# Fitting a nanobody to the acidic and hydrophobic surface of HigA

A surface that mixes charged and oily groups poses a chemical dilemma. Covering hydrophobic side chains is favorable, but stripping water from nearby carboxylates costs energy. The site considered here, on a HigA family addiction module antidote protein, has both: a helix crowded with acidic residues lies beside a patch of aromatic and aliphatic ones.

The target sequence: MLQHAAHPGEVLKDELEELGITPTELARQIDVPANRMSQIIQGKRSITGDTALRLGHWFKTDPQFWMNLQAQFDLVAAQETAGETIQALPTRPTEQGASTQPR

The starting nanobody: QLQLVESGGGLVQPGGSLRLSCAASGFTPKSGYMAWVRQPHGKGLEYIAQIIVKINFPYYSDSVKGRFTISRDNAKNTLYLQMNSLKPEDTAMYYCAKSKSMTPGQDFYKGQGTQVTVSS

Computed backbone of the complex, before any changes:
């Protein structure tokens, strides 16, 4: 099985299992639809800024943690899906005449 | 036996740098969190940097973001904290910690700590 990027929902699921709290109960406590929580846990829905703020408040942690985790997941997932294609694309031209020697 | 041994602390001037090391033995972490936690004299514990072991993902508190870098060497089973632009407010006992939860309560391991003192 090829290893994939860990969705933030996997991290959240692991935390809830450690605490003994169901995703449905967390959804109720942070006032989000249970379906949204379920989709996040299943890896089908991204964590948004609104959800990150609600999670940060509940966990007493910086909501930026969840946004950073989501961003890394998005980059890794995109690399796995399209990385070779992207590497074949051109890059911004560099200025001509640049010296390799210090001036 | 689970062991965490911190090293690399010392006395440094403001603006200086230190690199802390945490040697882990008795297991190879594959899940959960490793972290650096500090305790200024007479105060509570402050989580300053952590890494999700499974995906090698770092996170920093606002008090150290941009100045400190957490990293892990899988081959040596060692956690590092590179501390730059040190301030007197960074003076504390620094502990390496291993936990199952991102917000660990009573159930985490930490070592004996290494003292960092930032003073003119």
């Amino acid at each position: 099985m090829l290893q994939h990027a860990a969705h933030p929902g996997e991290v959240l699921k692991d935390e809830l299992e450690e605490l003994g709290i169901t995703p449905t109960e967390l959804a109720r406590q942070i006032d989000v639809p249970a379906n949204r929580m379920s989709q996040i846990i299943q890896g089908k829905r991204s964590i948004t800024g609104d959800t990150a703020l609600r999670l940060g408040h509940w966990f007493k942690t910086d909501p930026q943690f969840w946004m950073n985790l989501q961003a890394q997941f998005d980059l890794v997932a995109a690399q796995e899906t399209a990385g070779e294609t992207i590497q074949a694309l051109p890059t911004r031209p560099t200025e001509q005449g640049a010296s390799t020697q210090p001036r | 036996q689970l062991q965490l041994v911190e090293s690399g602390g010392g006395l440094v001037q403001p603006g200086g740098s230190l690199r802390l090391s945490c040697a882990a033995s008795g297991f190879t972490p594959k899940s959960g969190y490793m972290a650096w936690v500090r305790q200024p004299h007479g105060k509570g514990l402050e989580y300053i940097a952590q890494i999700i072991v499974k995906i090698n993902f770092p996170y920093y508190s606002d008090s150290v973001k941009g100045r400190f870098t957490i990293s892990r060497d899988n081959a040596k089973n060692t956690l590092y904290l590179q501390m730059n632009s040190l301030k007197p407010e960074d003076t504390a006992m620094y502990y390496c910690a291993k936990s199952k939860s991102m917000t660990p309560g009573q159930d985490f391991y930490k070592g004996q700590g290494t003292q960092v003192t930032v003073s003119s």

All structures and outcomes here are computed predictions, and nothing has been measured in a lab. Residues are numbered sequentially along each chain, without an antibody numbering scheme.

In the starting model, the nanobody uses all three of its binding loops. In CDR1, Tyr33 hydrogen-bonds to target Glu15. In and around CDR2, Ile52, Phe57 and Tyr59 cover a surface that includes target Phe65 and Leu69, while binder Lys54 pairs with target Glu10. In CDR3, Lys100 rests on target Glu18, Ser101 hydrogen-bonds to target Glu15, and Met102 reaches the target's aromatic cluster of Phe59, Phe65 and Trp66.

Each step edits the template, meaning the best design so far. Edited residues always belong to the binder.

## Step 1: Phe57Val/Lys100Asn

Phe57Val/Lys100Asn, spanning CDR2 and CDR3, is predicted to be harmful. In the template, Phe57 lies across target Asn68, Leu69 and Gln72, and Lys100 sits against target Glu18. The edits remove an aromatic ring and a positive charge, either of which could matter. The variant cannot be placed reliably on the target, so its contacts are unknown. The template stays.

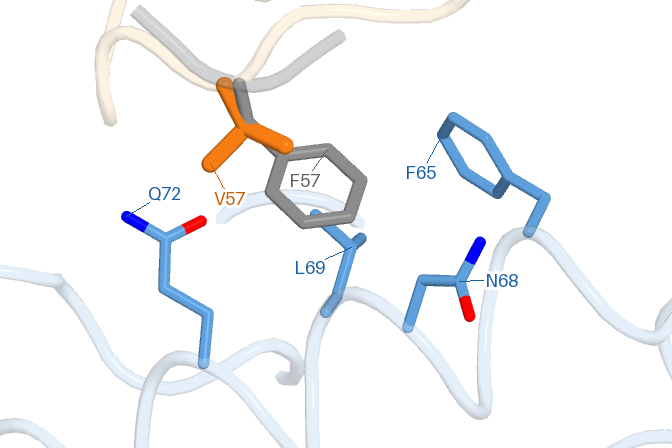
Phe57Val near target Phe65, Asn68, Leu69 and Gln72, with the old side chain in gray, the new one in orange and target residues in blue. Each close-up shows one of several predicted models, with close polar atoms joined by dashes; a bond that most other predictions lack is treated as absent in the text.

## Step 2: Tyr33Phe/Thr103Val

With Tyr33Phe/Thr103Val, predicted affinity is much lower, and the pair is dropped. Each edit removes a hydroxyl. That of Tyr33 bonds to target Glu15, whereas Thr103, in CDR3, only grazes target Phe59. Losing the hydrogen bond is a plausible cause, but no trustworthy structure emerges and the two effects cannot be separated.

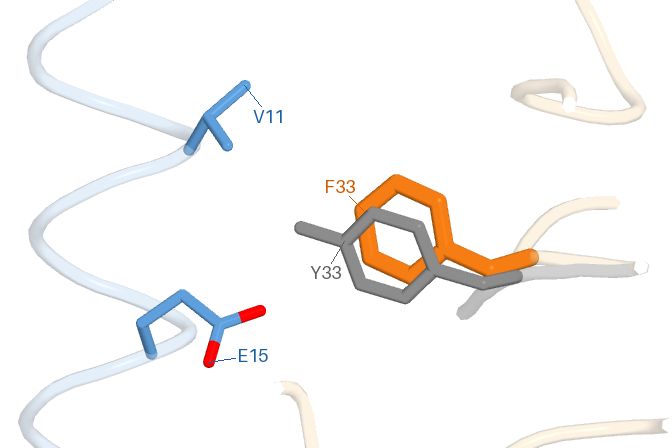
Tyr33Phe beside target Val11 and Glu15, with the variant overlaid on the template's pose.

## Step 3: Tyr33Arg/Met102Leu

Tyr33Arg/Met102Leu comes out behind in the prediction. Arginine could in principle pair with target Glu15, and leucine keeps the hydrophobic character that Met102 brings to the target's aromatic cluster. Both change shape, however, and suitable chemistry helps only if the geometry fits. The variant's placement is too uncertain to show what happens, and neither edit is kept.

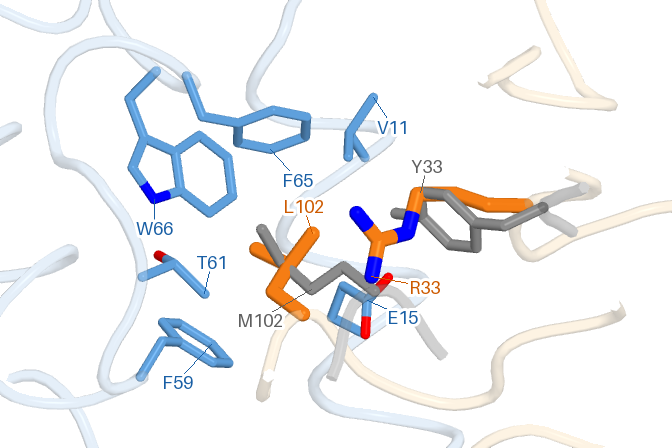
Met102Leu and Tyr33Arg with target Glu15, Phe59, Phe65 and Trp66.

## Step 4: Ser31Arg/Thr103Asn

Ser31Arg/Thr103Asn is predicted to stabilize the complex. In CDR1, Ser31 has no lasting contact with the target, but the longer arginine forms a salt bridge with target Glu17. In CDR3, Asn103 replaces a glancing touch with hydrogen bonds to the backbone of target Phe59 and Lys60, a task well suited to an amide. Both it and binder Met102 also settle against target Thr61.

Either edit could account for the gain, and both enter the template.

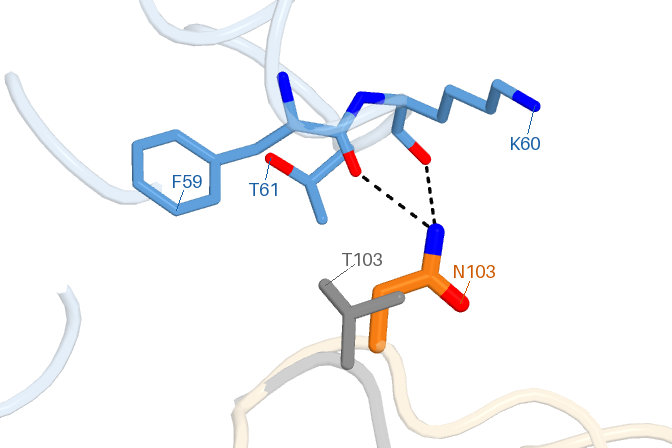
Thr103Asn next to target Phe59, Lys60 and Thr61.

## Step 5: Met102Trp/Asn103Lys

The CDR3 pair Met102Trp/Asn103Lys is predicted to be very harmful and is discarded. Tryptophan puts a rigid double ring where flexible methionine fits among the target's aromatics, and lysine gives up the amide that bonds to the target backbone. Crowding and lost hydrogen bonds are reasonable guesses, though there is no dependable model of this complex to check them against.

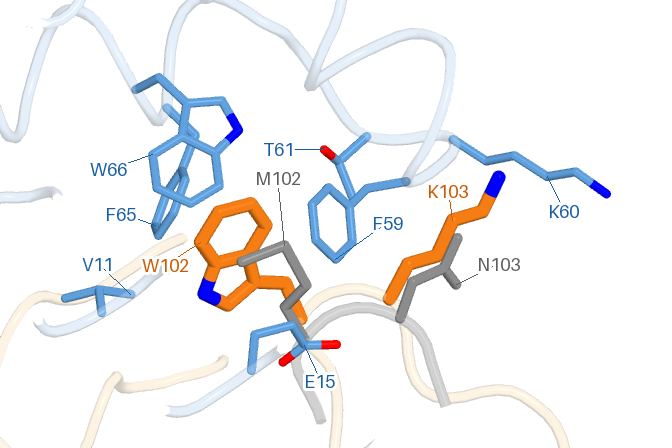
Met102Trp and Asn103Lys with target Phe59, Lys60, Thr61, Phe65 and Trp66.

## Step 6: Tyr33Asn

Tyr33Asn alone lowers predicted affinity sharply, so the template keeps its tyrosine. The nanobody no longer finds a well-defined position, and here a single edit is responsible. Asparagine can donate hydrogen bonds, but it is probably too short to reach target Glu15 or fill the space of the ring that lies against it.

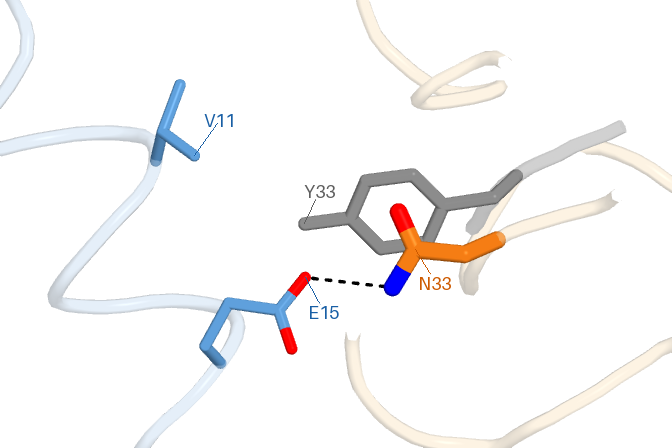
Tyr33Asn near target Val11 and Glu15.

## Step 7: Ile55Thr/Phe57Val

Ile55Thr/Phe57Val, both in CDR2, is predicted to be harmless, with no real gain. Where Ile55 only brushes the surface, Thr55 nestles against target Ala6 and Leu69 and makes a backbone hydrogen bond to target Gln72. Val57 still touches target Leu69 and Gln72 but loses Asn68. Nearby, binder Lys54 trades its salt bridge to target Glu10 for contact with Asp14.

Gains and losses may cancel. The template is unchanged.

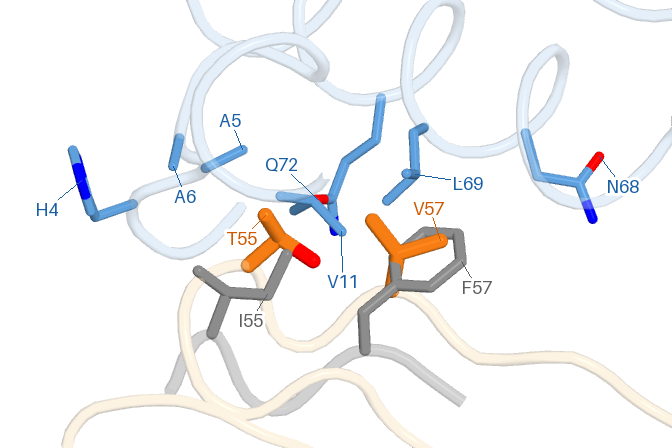
Ile55Thr and Phe57Val with target Ala6, Asn68, Leu69 and Gln72.

## Step 8: Met102Val

Met102Val leaves predicted affinity about where it was. Valine no longer reaches target Trp66, yet it keeps contact with target Glu15, Phe59, Thr61 and Phe65, and the backbone hydrogen bond to Glu15 survives. Methionine's extra length therefore seems dispensable. With no advantage to the edit, the template retains Met102.

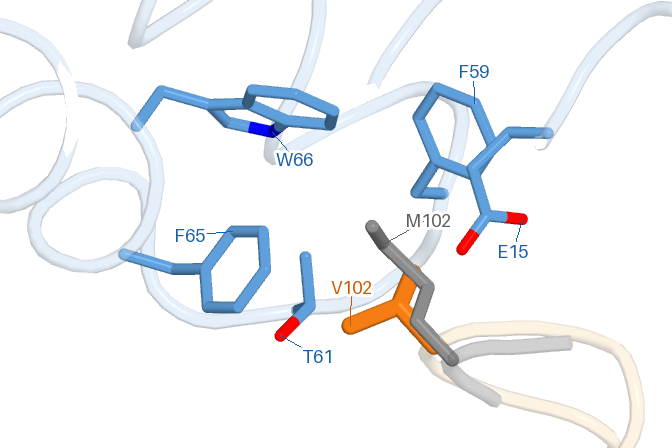
Met102Val among target Glu15, Phe59, Thr61, Phe65 and Trp66.

## Step 9: Phe57Val/Lys100Asn

Applied to the template carrying Arg31 and Asn103, Phe57Val/Lys100Asn is predicted to destabilize the complex and is set aside. Val57 holds on to target Leu69 but loses Asn68 and Gln72, and binder Tyr59 loses its hydrogen bond to target Asp62. Asn100 still touches target Glu18, though without a complementary charge. Thinner packing, weaker electrostatic attraction or both may be responsible.

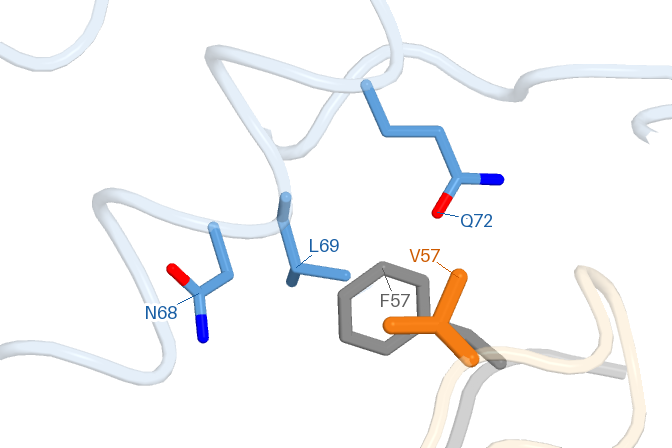
Phe57Val facing target Asn68, Leu69 and Gln72.

## Step 10: Tyr33Phe/Phe57Leu

Tyr33Phe/Phe57Leu falls far behind the template in the prediction. Phe33 lacks the hydroxyl that bonds to target Glu15, and Leu57 offers a smaller surface to target Asn68, Leu69 and Gln72. No reliable arrangement is found. Tyr33Phe is common to this loss and that of step 2, which casts suspicion on it without isolating it.

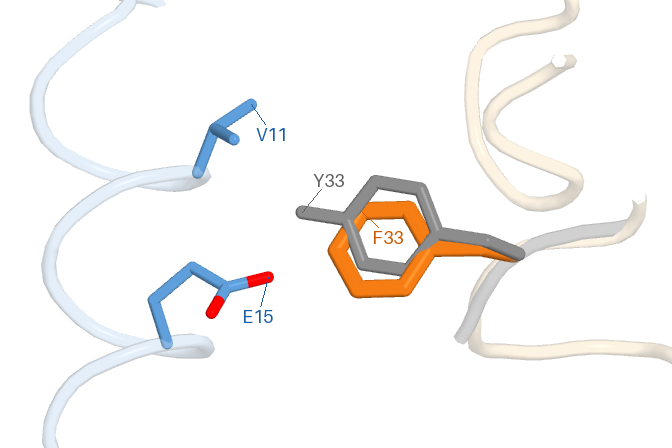
Tyr33Phe with target Val11 and Glu15, the variant superimposed on the template's pose.

## Step 11: Ile52Leu/Met102Tyr

Predicted affinity is far lower with Ile52Leu/Met102Tyr, and the template stands. Ile52 sits on target Val11, Phe65 and Leu69, and leucine moves the branch point of that side chain. Tyr102, like the tryptophan of step 5, may be too large for the space beside the target's aromatic cluster. The variant's contacts cannot be modelled with confidence, so either edit could be at fault.

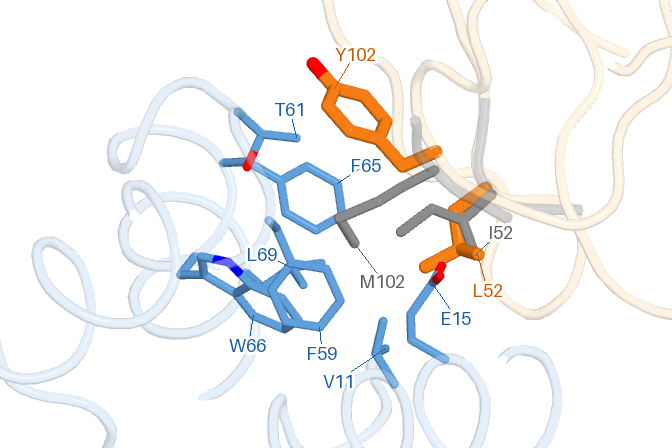
Met102Tyr and Ile52Leu with target Val11, Phe59, Phe65, Trp66 and Leu69.

## Step 12: Ser101His/Met102His

Ser101His/Met102His comes out level in the prediction and is not adopted. Ser101 hardly meets target Glu15 in this template, while His101 reaches target Glu18 and Leu19. His102 preserves methionine's contacts and adds hydrogen bonds to target Glu15 and Thr61, so a small polar ring can apparently fit here.

The added contacts bring no net benefit, perhaps because burying polar groups costs about as much as their new bonds return.

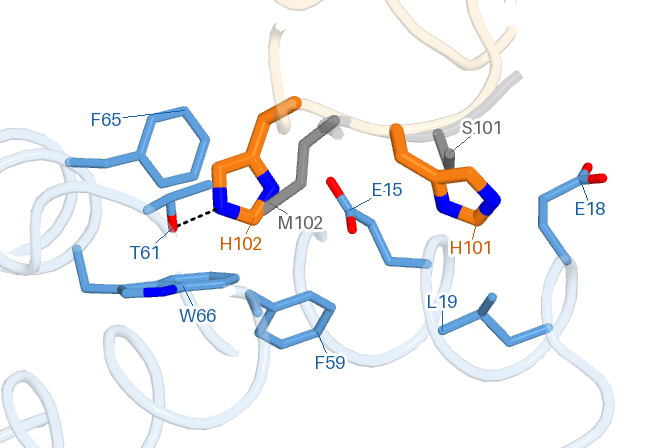
Met102His and Ser101His with target Glu15, Glu18, Leu19, Thr61 and Phe65.

## Step 13: Ile55Thr/Met102Val

The combination Ile55Thr/Met102Val is predicted to be helpful and becomes the template. Thr55 again lies against target Leu69 and makes a backbone hydrogen bond to target Gln72. Val102 keeps the backbone bond to target Glu15 and now sits among target Val11, Glu15 and Phe65.

Other contacts shift too. Binder Arg31 gains target Glu18 and binder Lys54 gains target Ala6, while binder Tyr33 lets go of target Glu15 and binder Ile52 of target Val11. The value of Tyr33 may thus go beyond its hydrogen bond. Since Met102Val alone is neutral, Thr55 appears to supply the gain, at least alongside Val102 and with Phe57 intact.

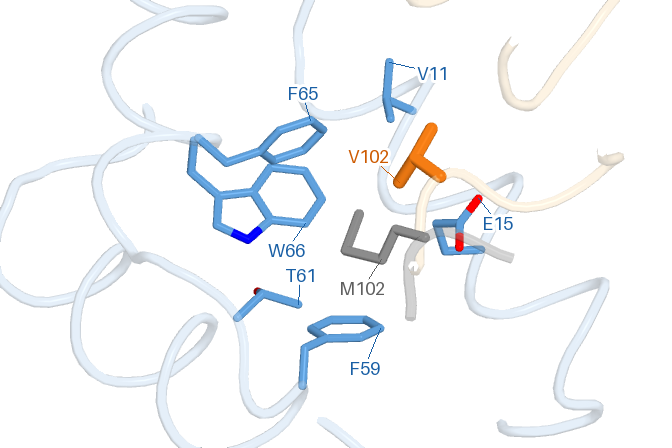
Met102Val with target Val11, Glu15, Phe59, Thr61, Phe65 and Trp66.

## Step 14: Lys100Arg/Ser101Asn

Lys100Arg/Ser101Asn gives lower predicted affinity and is not kept. Arg100 adds a salt bridge to target Glu18, Asn101 keeps a hydrogen bond to target Glu15 while touching Leu19, and binder Tyr33 regains its bond to target Glu15. The only loss is between binder Val102 and target Val11. These contacts do not explain the result.

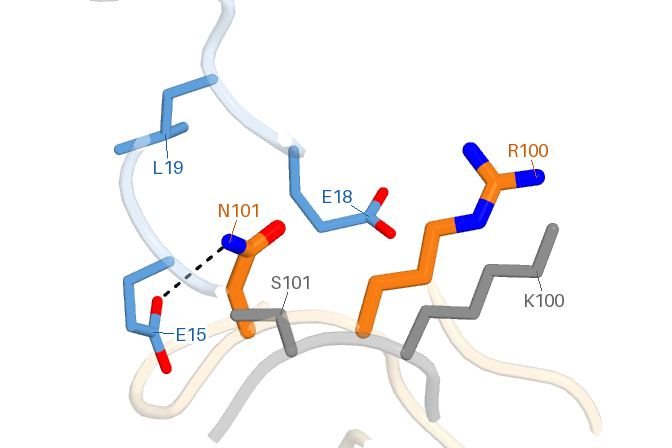
Lys100Arg and Ser101Asn beside target Glu15, Glu18 and Leu19.

## Step 15: Ser101Arg

Ser101Arg comes out ahead in the prediction and joins the template. Serine offers only a hydrogen bond to target Glu15. Arginine forms a salt bridge with that residue and lays its long side chain along target Glu15, Glu18 and Leu19. Its combination of reach and positive charge probably suits this acidic helix. Binder Val102 loses target Val11 here as well, so that contact appears expendable.

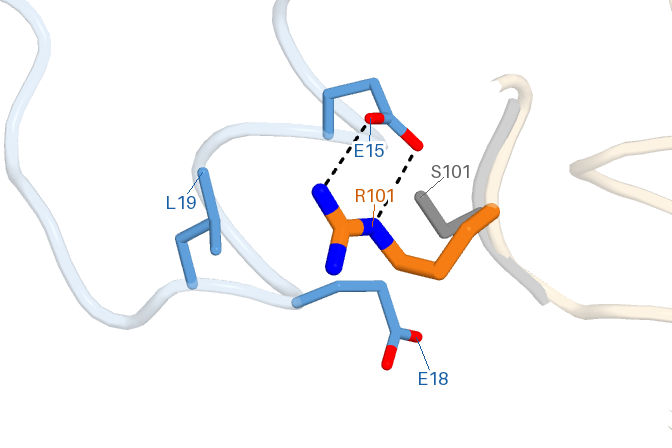
Ser101Arg alongside target Glu15, Glu18 and Leu19.

## Step 16: Thr55Val/Val102Ile

Thr55Val/Val102Ile is predicted to destabilize the complex strongly, and the template stays. Val55 keeps the backbone bond to target Gln72 but touches Ala6 in place of Leu69. Ile102 adds contact with target Phe59 and Thr61, while its neighbor, binder Arg101, loses both its packing and its salt bridge with target Glu15. Small changes may reseat the loops enough to break that pairing, although which edit does so is unclear.

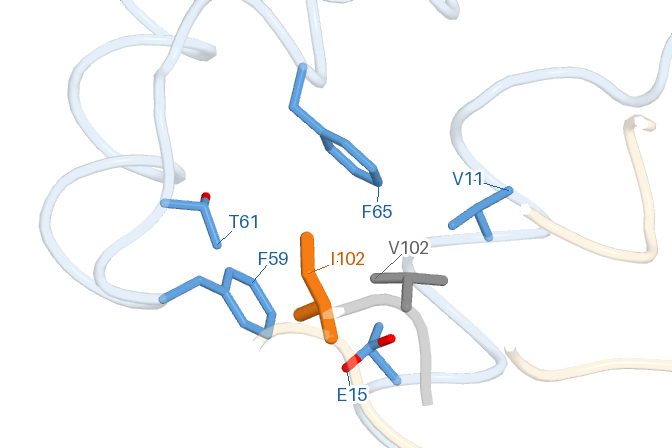
Val102Ile among target Val11, Glu15, Phe59, Thr61 and Phe65.

## Step 17: Lys100Val/Val102Tyr

A large drop in predicted affinity follows Lys100Val/Val102Tyr, so neither edit is retained. Val100 still meets target Glu18 but carries no charge. Tyr102 touches only target Phe65 and loses the backbone hydrogen bond to target Glu15. Between them, binder Arg101 loses its salt bridge to target Glu15 and its contact with Glu18. The bulky ring may push CDR3 off the helix, and the missing charge may add to the cost.

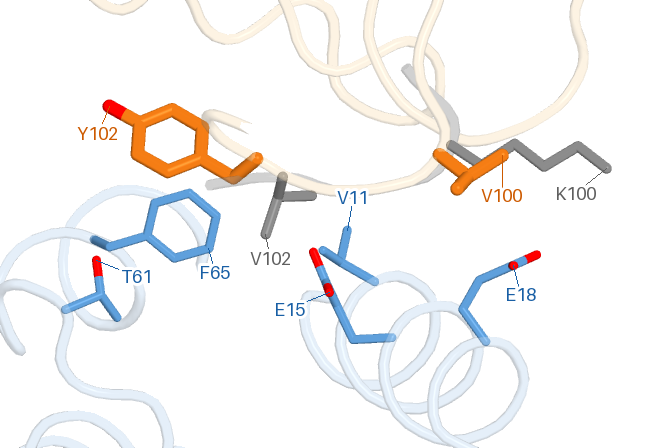
Val102Tyr and Lys100Val with target Glu15, Glu18 and Phe65.

## Step 18: Thr55Phe/Asn56His

The CDR2 pair Thr55Phe/Asn56His is predicted to be severely harmful and is dropped. In the template, compact Thr55 fits against target Leu69 and Gln72, and Asn56 just skims target Gln72. Adjacent rings may overcrowd this turn, but the variant's position is too poorly defined to confirm that.

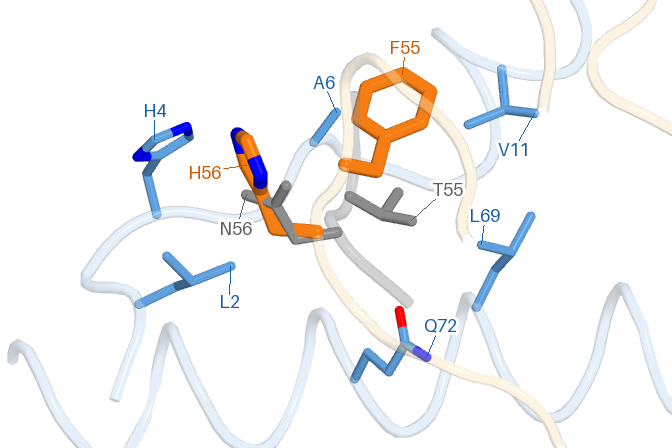
Thr55Phe and Asn56His near target His4, Ala6, Leu69 and Gln72.

## Step 19: Asn103Arg

Asn103Arg comes out far behind in the prediction, leaving the template as it is. Asn103 rests on target Thr61, whereas arginine makes only faint contact with target Glu15 and Phe59. Binder Arg101 also loses its packing along target Glu15, Glu18 and Leu19, and a new hydrogen bond from binder Asn56 to the backbone of target His4 does not compensate. A long cationic side chain seems to fit poorly here, consistent with the lysine variant in step 5.

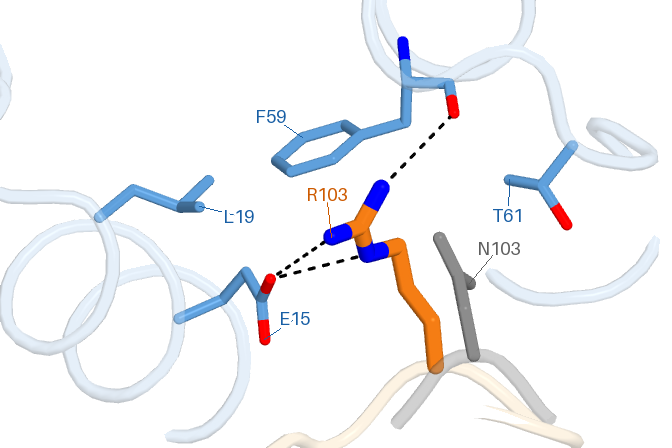
Asn103Arg with target Glu15, Leu19, Phe59 and Thr61.

## What this target wants from a binder

The best design is the template from step 15, carrying Ser31Arg/Ile55Thr/Ser101Arg/Met102Val/Thr103Asn. It comes out far ahead of the starting nanobody in the prediction, with moderate confidence in its modelled interface.

Its sequence: QLQLVESGGGLVQPGGSLRLSCAASGFTPKRGYMAWVRQPHGKGLEYIAQIIVKTNFPYYSDSVKGRFTISRDNAKNTLYLQMNSLKPEDTAMYYCAKSKRVNPGQDFYKGQGTQVTVSS

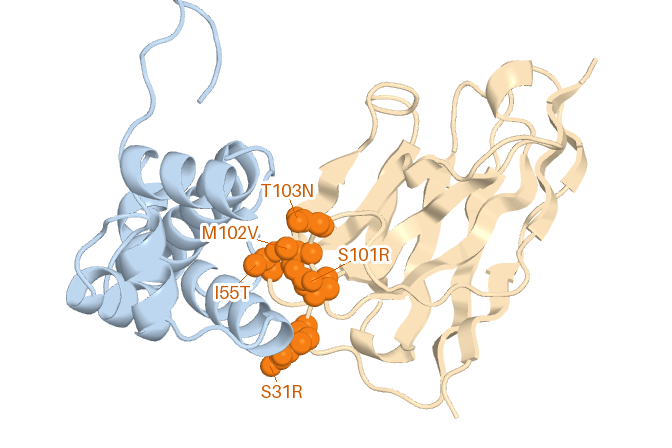
The final complex, with the target in pale blue, the binder in pale orange and side chains that differ from the start as orange spheres.

The predictions favor long, positive side chains facing the acidic helix. In the final model, binder Arg31 forms salt bridges with target Asp14, Glu17 and Glu18, binder Arg101 with target Glu15, and binder Lys54 with target Asp14. Binder Lys100 rests on target Glu18, and every pair of edits that replaces it falls behind. Placement matters: arginine is predicted to help at position 101 but to do great harm at 103, where a neutral asparagine beside target Thr61 is preferred.

Over the hydrophobic patch, the predictions favor a close fit. Binder Ile52, Tyr59 and Val102 cover target Phe65, while binder Phe57 and the small Thr55 meet target Leu69 and Gln72. Position 102 also makes a backbone hydrogen bond to target Glu15, and accommodates valine, methionine or, in the one pairing tested, histidine. Binder Tyr33 is best kept, since every variant that replaces it fares worse, even though it has no steady target contact in the final model.

The predictions argue against large aromatic rings at binder positions 55 and 102, though that evidence comes from paired edits, and against long cations at 103. They also call for caution with conservative swaps that add local contacts while disturbing the hold of CDR3 on target Glu15.